Editing a minibinder against a bacterial tautomerase

The target was a bacterial tautomerase: MAHEPELAGGQTMPYVNIKITREGATAQQKAELIKGVTELLVRVLDKTPATTFVVIDEVATEDWGVAGVPVKEFRQGIQQQSH

The starting binder was: MIIIQIDDDQLEIIIALFDDGTAVVISERDNRPGRYRTVPVTLPVRLNGRAITFDHRLRVPEPD

Backbone model:
Amino acid sequence: MAHEPELAGGQTMPYVNIKITREGATAQQKAELIKGVTELLVRVLDKTPATTFVVIDEVATEDWGVAGVPVKEFRQGIQQQSH
Amino acid sequence: MIIIQIDDDQLEIIIALFDDGTAVVISERDNRPGRYRTVPVTLPVRLNGRAITFDHRLRVPEPD
């Protein structure tokens, strides 16, 4: 079904989805990320924290692709040139 | 690695944050008529023992 982009017909509740590679993030670190993006939307878009939704998904590295390969392979291919 | 998707009536954007801290816009919907401003954004958070900075320039519509 073709769906036109949702246009603002009034204030919507912001939604933020954050996907992170599963590499051992703690609950505290996730809470900090949720708070940080919520505060960003307050400062930049004047949104209300009470109506801002944030969801974090942890994604296994074999389920995360970059440049046509799983992310672990992508990292190896760049050979850590950021040494 | 992080992907952030913001879905709001003022900003529809998907951003990838790579391990070195660079940000790449994967998708955005900002071709609407009107004026836009560029907002520098820094969001220092810690993830997996690493400081991640969302230090990028976002285009958002002007309110007037």

All structures and effects on binding described here were predicted by computer, and none was measured.

1. The first edit was Q5E, in the binder's first strand, where Gln5 formed a backbone hydrogen bond with the target's Asn17. Predicted binding was essentially unchanged, so the starting design remained the incumbent, the best design so far and the basis for the next edit. Glu5 kept the bond, and new contacts appeared from binder Asp9 to target Thr12 and from binder Pro44 to target Gly36. Strands pair through their main chains, which probably explains why a similarly sized side chain served equally well.

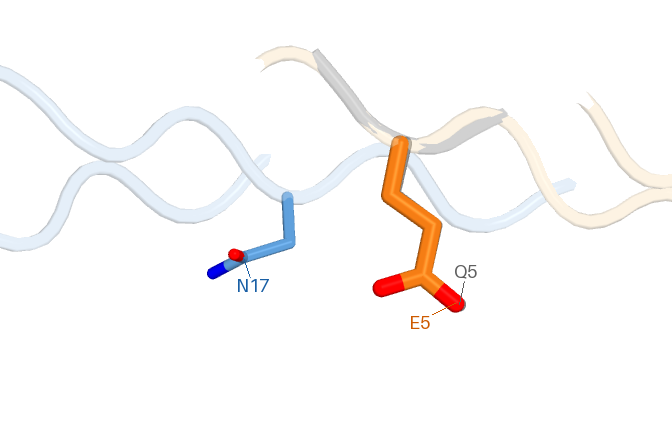
The Q5E edit beside target Asn17, with the old side chain in gray, the new one in orange and the target in blue. Here and below, any dashes link polar atoms that lie close in one sampled model; the discussion ignores those that don't recur across predictions.

2. D9N removed the charge from binder Asp9, a loop residue that formed a salt bridge with target Lys47. The variant was predicted to bind about as tightly as the incumbent and was not kept. Asn9 gave up the bridge and rested against target Thr12. Either this charge pair contributed little, as is common when water competes for both partners, or the new contact made up for it.

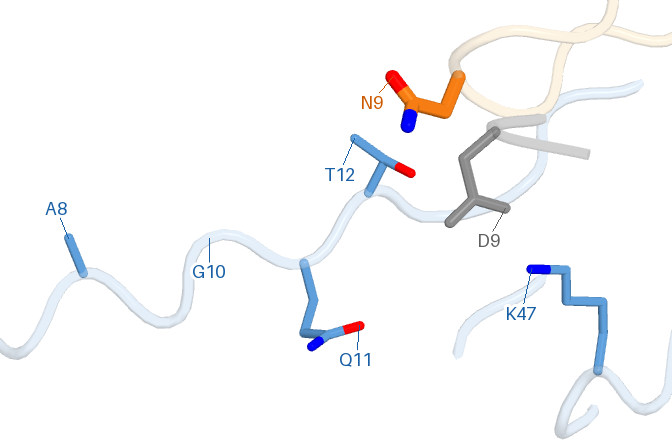
D9N with target Ala8, Gly10, Gln11, Thr12 and Lys47.

3. The next step combined two edits, D8T+H56W. The binder's loop residue Asp8 lay against target Pro14 and Lys47 and formed a salt bridge with the latter, while His56, in the binder's fifth strand, had no lasting contact with the target. Predicted binding improved, and this design became the incumbent. Thr8 touched target Pro14 and Leu45, and Trp56 reached Leu40 and Val44 on a target helix. Binder Pro44 gained contacts with target Gly36 and Val37, while binder Ile6, Leu11 and Leu43 lost theirs with target Leu41, Leu45 and Val37, respectively. Both new side chains plausibly covered more of the nonpolar helix surface, but neither was tested alone, so the credit could not be divided.

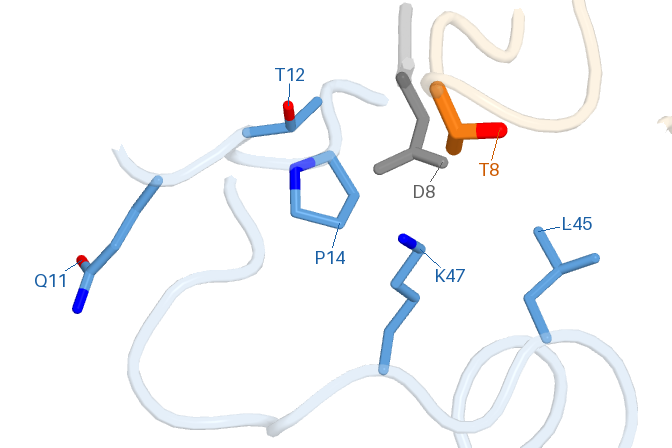
The D8T edit among target Gln11, Thr12, Pro14, Leu45 and Lys47.

4. I3K put a lysine in the binder's first strand, where Ile3 paired its backbone with target Lys19 and leaned its side chain on target Trp64. The design was predicted to bind far more weakly and was dropped. It could not be placed reliably on the target, leaving no new contacts to inspect. A likely cause was the exchange of a compact hydrophobic group for a flexible, positively charged one, close to the like charge of target Lys19.

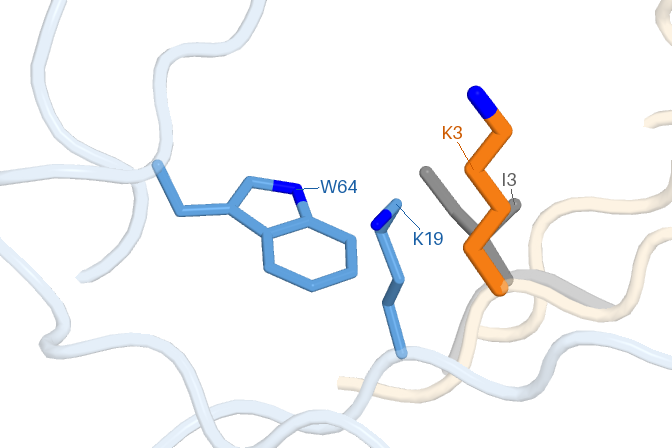
I3K next to target Lys19 and Trp64.

5. One position earlier, I2H replaced binder Ile2, which sat against Ile20 in the target's strand. Predicted binding was sharply reduced, and the incumbent stayed. No dependable bound arrangement emerged for this variant. Histidine is flatter and more polar than isoleucine, so it may have fitted poorly against an aliphatic neighbor whose side chain offered no hydrogen bonds.

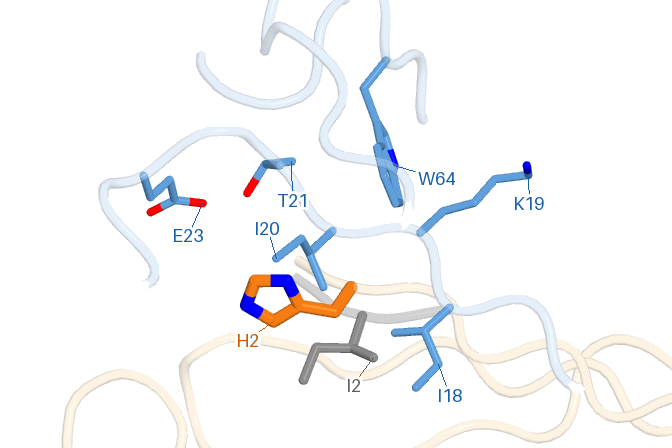
I2H with target Ile18, Lys19, Ile20, Thr21, Glu23 and Trp64.

6. Q10E added a negative charge to the binder's loop, where Gln10 touched target Leu45 and hydrogen bonded to its backbone. There was no appreciable change in predicted binding, and the edit was set aside. Glu10 traded those contacts for a salt bridge with target Lys47, while binder Asp9 lost its own bridge to that lysine. Among other shifts, binder Thr8 moved from target Leu45 to Lys47. The loop seemed to have swapped one partner for the lysine with another, to no net benefit.

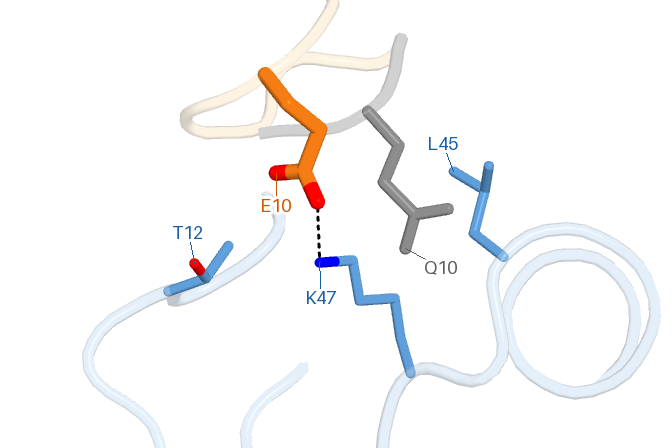
Q10E near target Thr12, Leu45 and Lys47.

7. Q10F changed the same binder glutamine, with its contact and hydrogen bond to target Leu45, to an aromatic residue. This variant was predicted to bind more weakly and was discarded. Phe10 lay against target Leu45 and Lys47 without a hydrogen bond, and several contacts along the target helix were rearranged. Since glutamine and glutamate each made a polar interaction here, the position probably benefited from having one, and the ring's packing did not replace it.

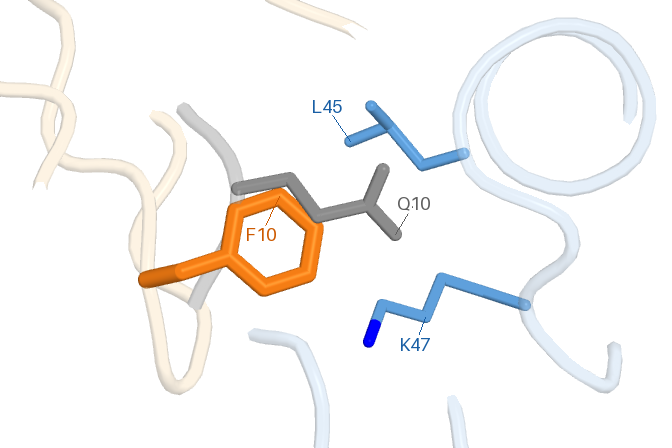
Q10F beside target Leu45 and Lys47.

8. R57T altered the binder's fifth strand at Arg57, which made no persistent contact with the target. The design was predicted to bind more tightly and took over as the incumbent. Thr57 did not engage the target either. Elsewhere, binder Ile6 and Leu11 regained their contacts with target Leu41 and Leu45, binder Val39 replaced Val41 against target Val44, and binder Pro44 left target Gly36 and Val37. Threonine branches at its beta carbon and favors strands, so it may have steadied the sheet that presents these side chains, although such an indirect effect could only be inferred.

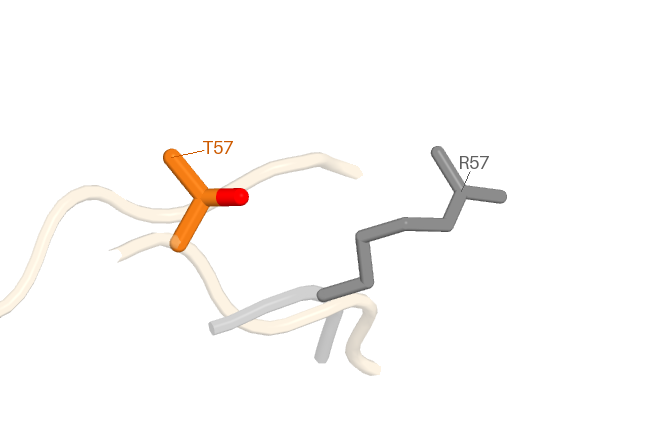
R57T, with the old binder overlaid on the new pose and no target residue near enough to draw.

9. D7R reversed the charge at the end of the binder's first strand, where Asp7 shared a backbone hydrogen bond with target Tyr15. Predicted binding improved, and the edit joined D8T+H56W+R57T in the incumbent. Arg7 kept the same backbone bond, while binder Val41 regained target Val44 and binder Thr8 lost target Leu45. No new salt bridge appeared, and the contacts did not explain the gain. A longer-range electrostatic benefit from making this stretch of the binder less acidic was one possibility.

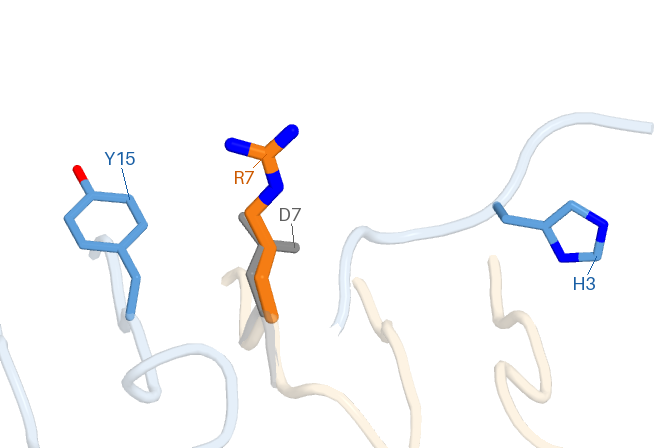
D7R with target His3 and Tyr15.

10. R46D reversed a charge in the binder's fourth strand, where Arg46 only grazed Gln29 and Glu32 on the target helix. Predicted binding stayed about level, and the incumbent was retained. Asp46 brushed target Gln29 alone, and binder Asn48 lost a backbone hydrogen bond to that residue. The side chain was probably too peripheral for its charge to matter much.

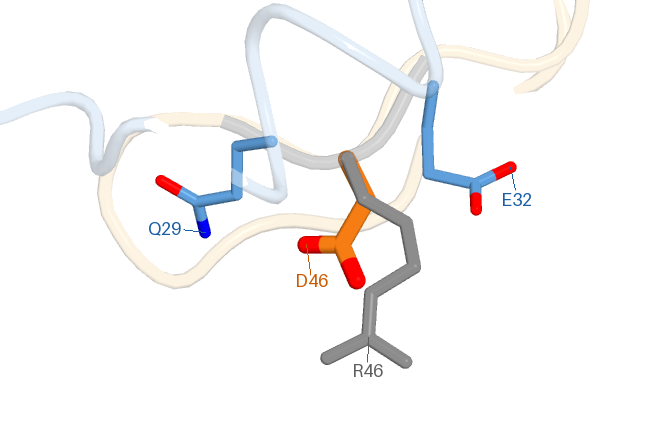
R46D near target Gln29 and Glu32.

11. M1K changed the binder's first residue, Met1, which hydrogen bonded through its backbone to target Thr21 and nestled against target Trp64 and Val66. The result was a large reduction in predicted binding, and the edit was rejected. Lys1 kept the hydrogen bonds and the Trp64 contact but touched target Val71 in place of Val66. Binder Phe18, Leu43 and Leu47 lost contact with target Phe74, Leu40 and Gln29, respectively, although binder Val41 and Val45 picked up target Leu40 and Leu33. A charged group is costly to strip of water, and placing one in this nonpolar patch likely unsettled the wider interface.

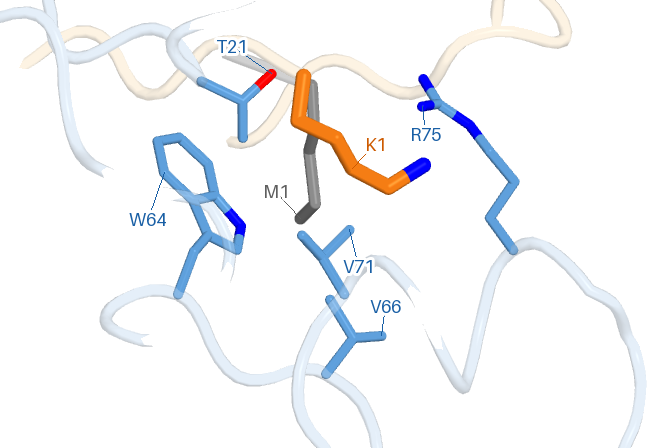
M1K among target Thr21, Trp64, Val66, Val71 and Arg75.

12. I6E+L11F edited the binder's first and second strands together. Ile6 had contacted target Val16 and Leu41, and Leu11 had contacted target Leu45. The pair was predicted to bind much more weakly and was not carried forward. No trustworthy complex was obtained. Burying a glutamate between two hydrophobic target residues was the more obvious chemical problem, but the larger phenylalanine could also have crowded the helix, and this step did not separate the two.

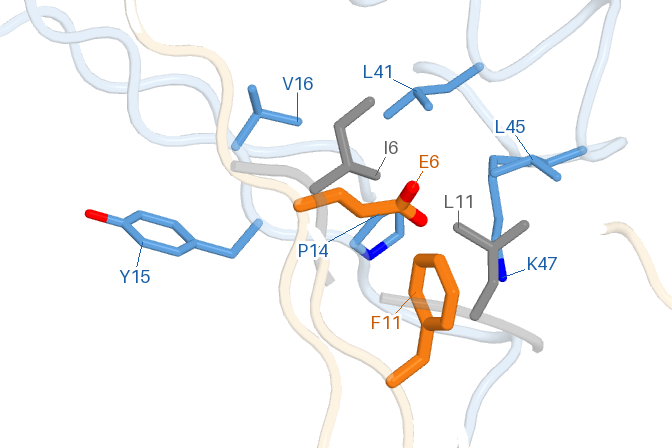
I6E+L11F with target Pro14, Tyr15, Val16, Leu41, Leu45 and Lys47.

13. I3F+I4V enlarged one side chain of the binder's first strand and trimmed the next. Ile3 had touched target Trp64 and paired with target Lys19, while Ile4 had rested on target Ile18. Predicted binding was reduced, so the incumbent stood. Phe3 and Val4 kept all the same partners, and the contacts therefore gave no clear cause. The ring may have fitted less well against the tryptophan, the valine may have left a gap, or both.

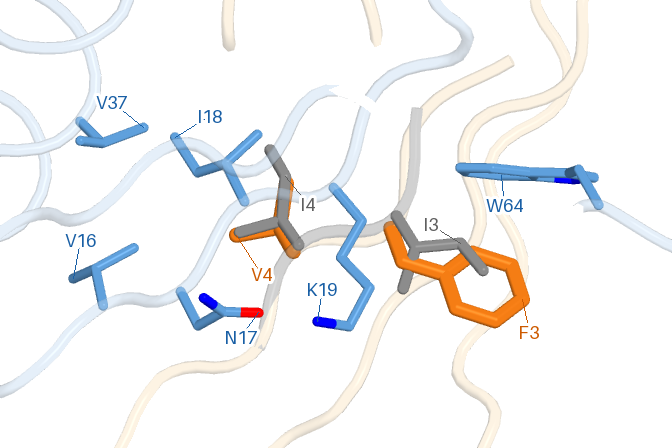
I3F+I4V alongside target Val16, Asn17, Ile18, Lys19, Val37 and Trp64.

14. R32Q+L58F paired a loop edit with one in the binder's fifth strand. Arg32 had no regular partner on the target, and Leu58 only skimmed target Leu40 and Val44. The variant was predicted to bind about as well as the incumbent and was not adopted. Gln32 remained unengaged, whereas Phe58 settled against target Leu40, Val44 and Leu45. The extra contact may have added little because other binder residues already covered this part of the helix, though opposing effects of the two edits could not be excluded.

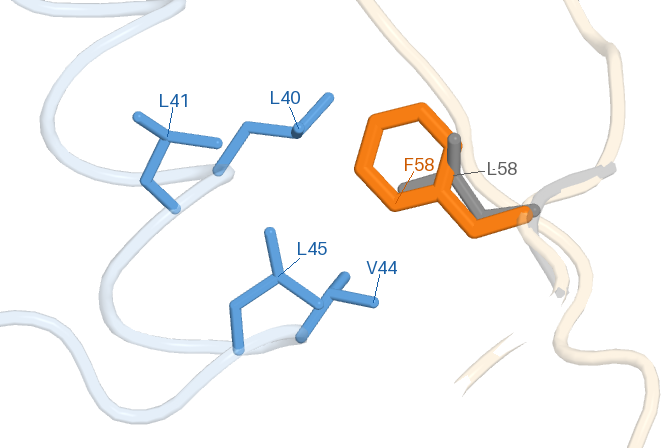
The L58F edit with target Leu40, Leu41, Val44 and Leu45.

15. I3V shortened binder Ile3, the partner of target Lys19 and Trp64, by one carbon. This left predicted binding effectively unchanged, and the incumbent kept its isoleucine. Val3 preserved both the backbone bond and the contact with the tryptophan. Set beside the lysine in step 4, this suggested that a nonpolar, strand-favoring side chain mattered more than its exact length. It did not reveal which edit had caused the loss in step 13.

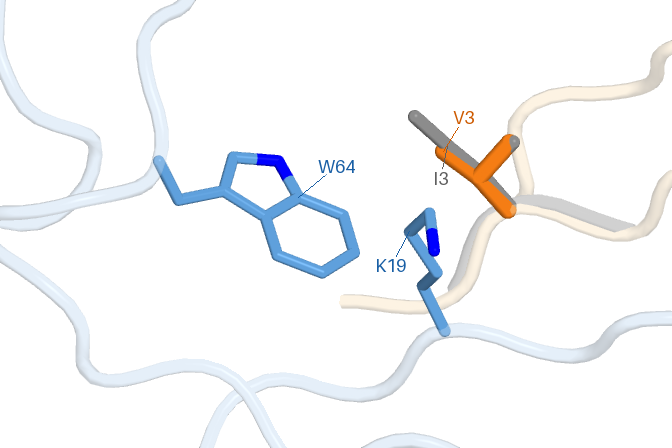
I3V beside target Lys19 and Trp64.

16. D9W placed a tryptophan in the binder's loop at Asp9, which formed a salt bridge with target Lys47. Predicted binding fell steeply, and the edit was dropped. Trp9 lay against target Thr12, the bridge was gone, and binder Gln10 also lost its hydrogen bond to target Lys47. Asparagine had given up the same bridge without penalty in step 2, albeit in an earlier design, so the missing charge was unlikely to be the whole cause. More probably, the bulky ring disturbed the loop and its other polar contact.

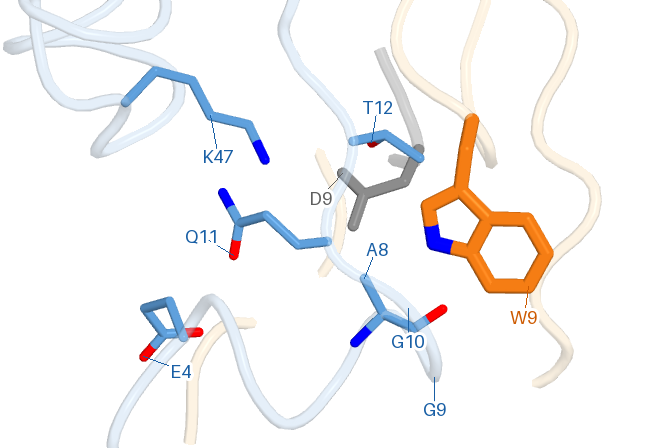
D9W among target Glu4, Ala8, Gly9, Gly10, Gln11, Thr12 and Lys47.

The best design overall was the incumbent from step 9, carrying D7R+D8T+H56W+R57T. It was predicted to bind far more tightly than the starting binder, and its interface was modelled with confidence.

Its sequence was: MIIIQIRTDQLEIIIALFDDGTAVVISERDNRPGRYRTVPVTLPVRLNGRAITFDWTLRVPEPD

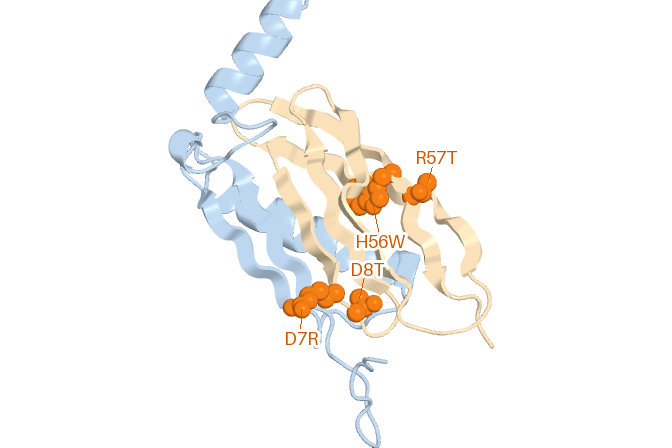
The whole final complex, with the target in pale blue, the binder in pale orange and the side chains that differ from the start as orange spheres.

Against this target, the predictions favored a binder whose first strand paired with the target's strand, with backbone hydrogen bonds from binder positions 1, 3, 5 and 7 to target Thr21, Lys19, Asn17 and Tyr15. Hydrophobic side chains flanked that seam: binder Met1 on target Trp64 and Val66, Ile2 on target Ile20, isoleucine or valine at position 3 on target Trp64, Ile4 on target Ile18, and Ile6 on target Val16 and Leu41. Binder position 5 accepted glutamine or glutamate, and position 7 did better with arginine than aspartate.

The target helix offered a second nonpolar surface, covered by binder Leu11, Val39, Val41, Leu43, Trp56 and Val60. The predictions favored Trp56 together with Thr8 in the binder, and threonine over arginine at position 57 despite its lack of direct contact. Near target Lys47, they favored modest polar residues in the binder's loop: aspartate or asparagine at 9, and glutamine or glutamate at 10. Binder Phe18 and Asp19 also engaged target Phe74 and Arg75, but were never edited.

The changes to avoid, by these predictions, were charged or polar side chains at binder positions 1 to 3, aromatic rings at 9 or 10, and the combinations I6E+L11F and I3F+I4V.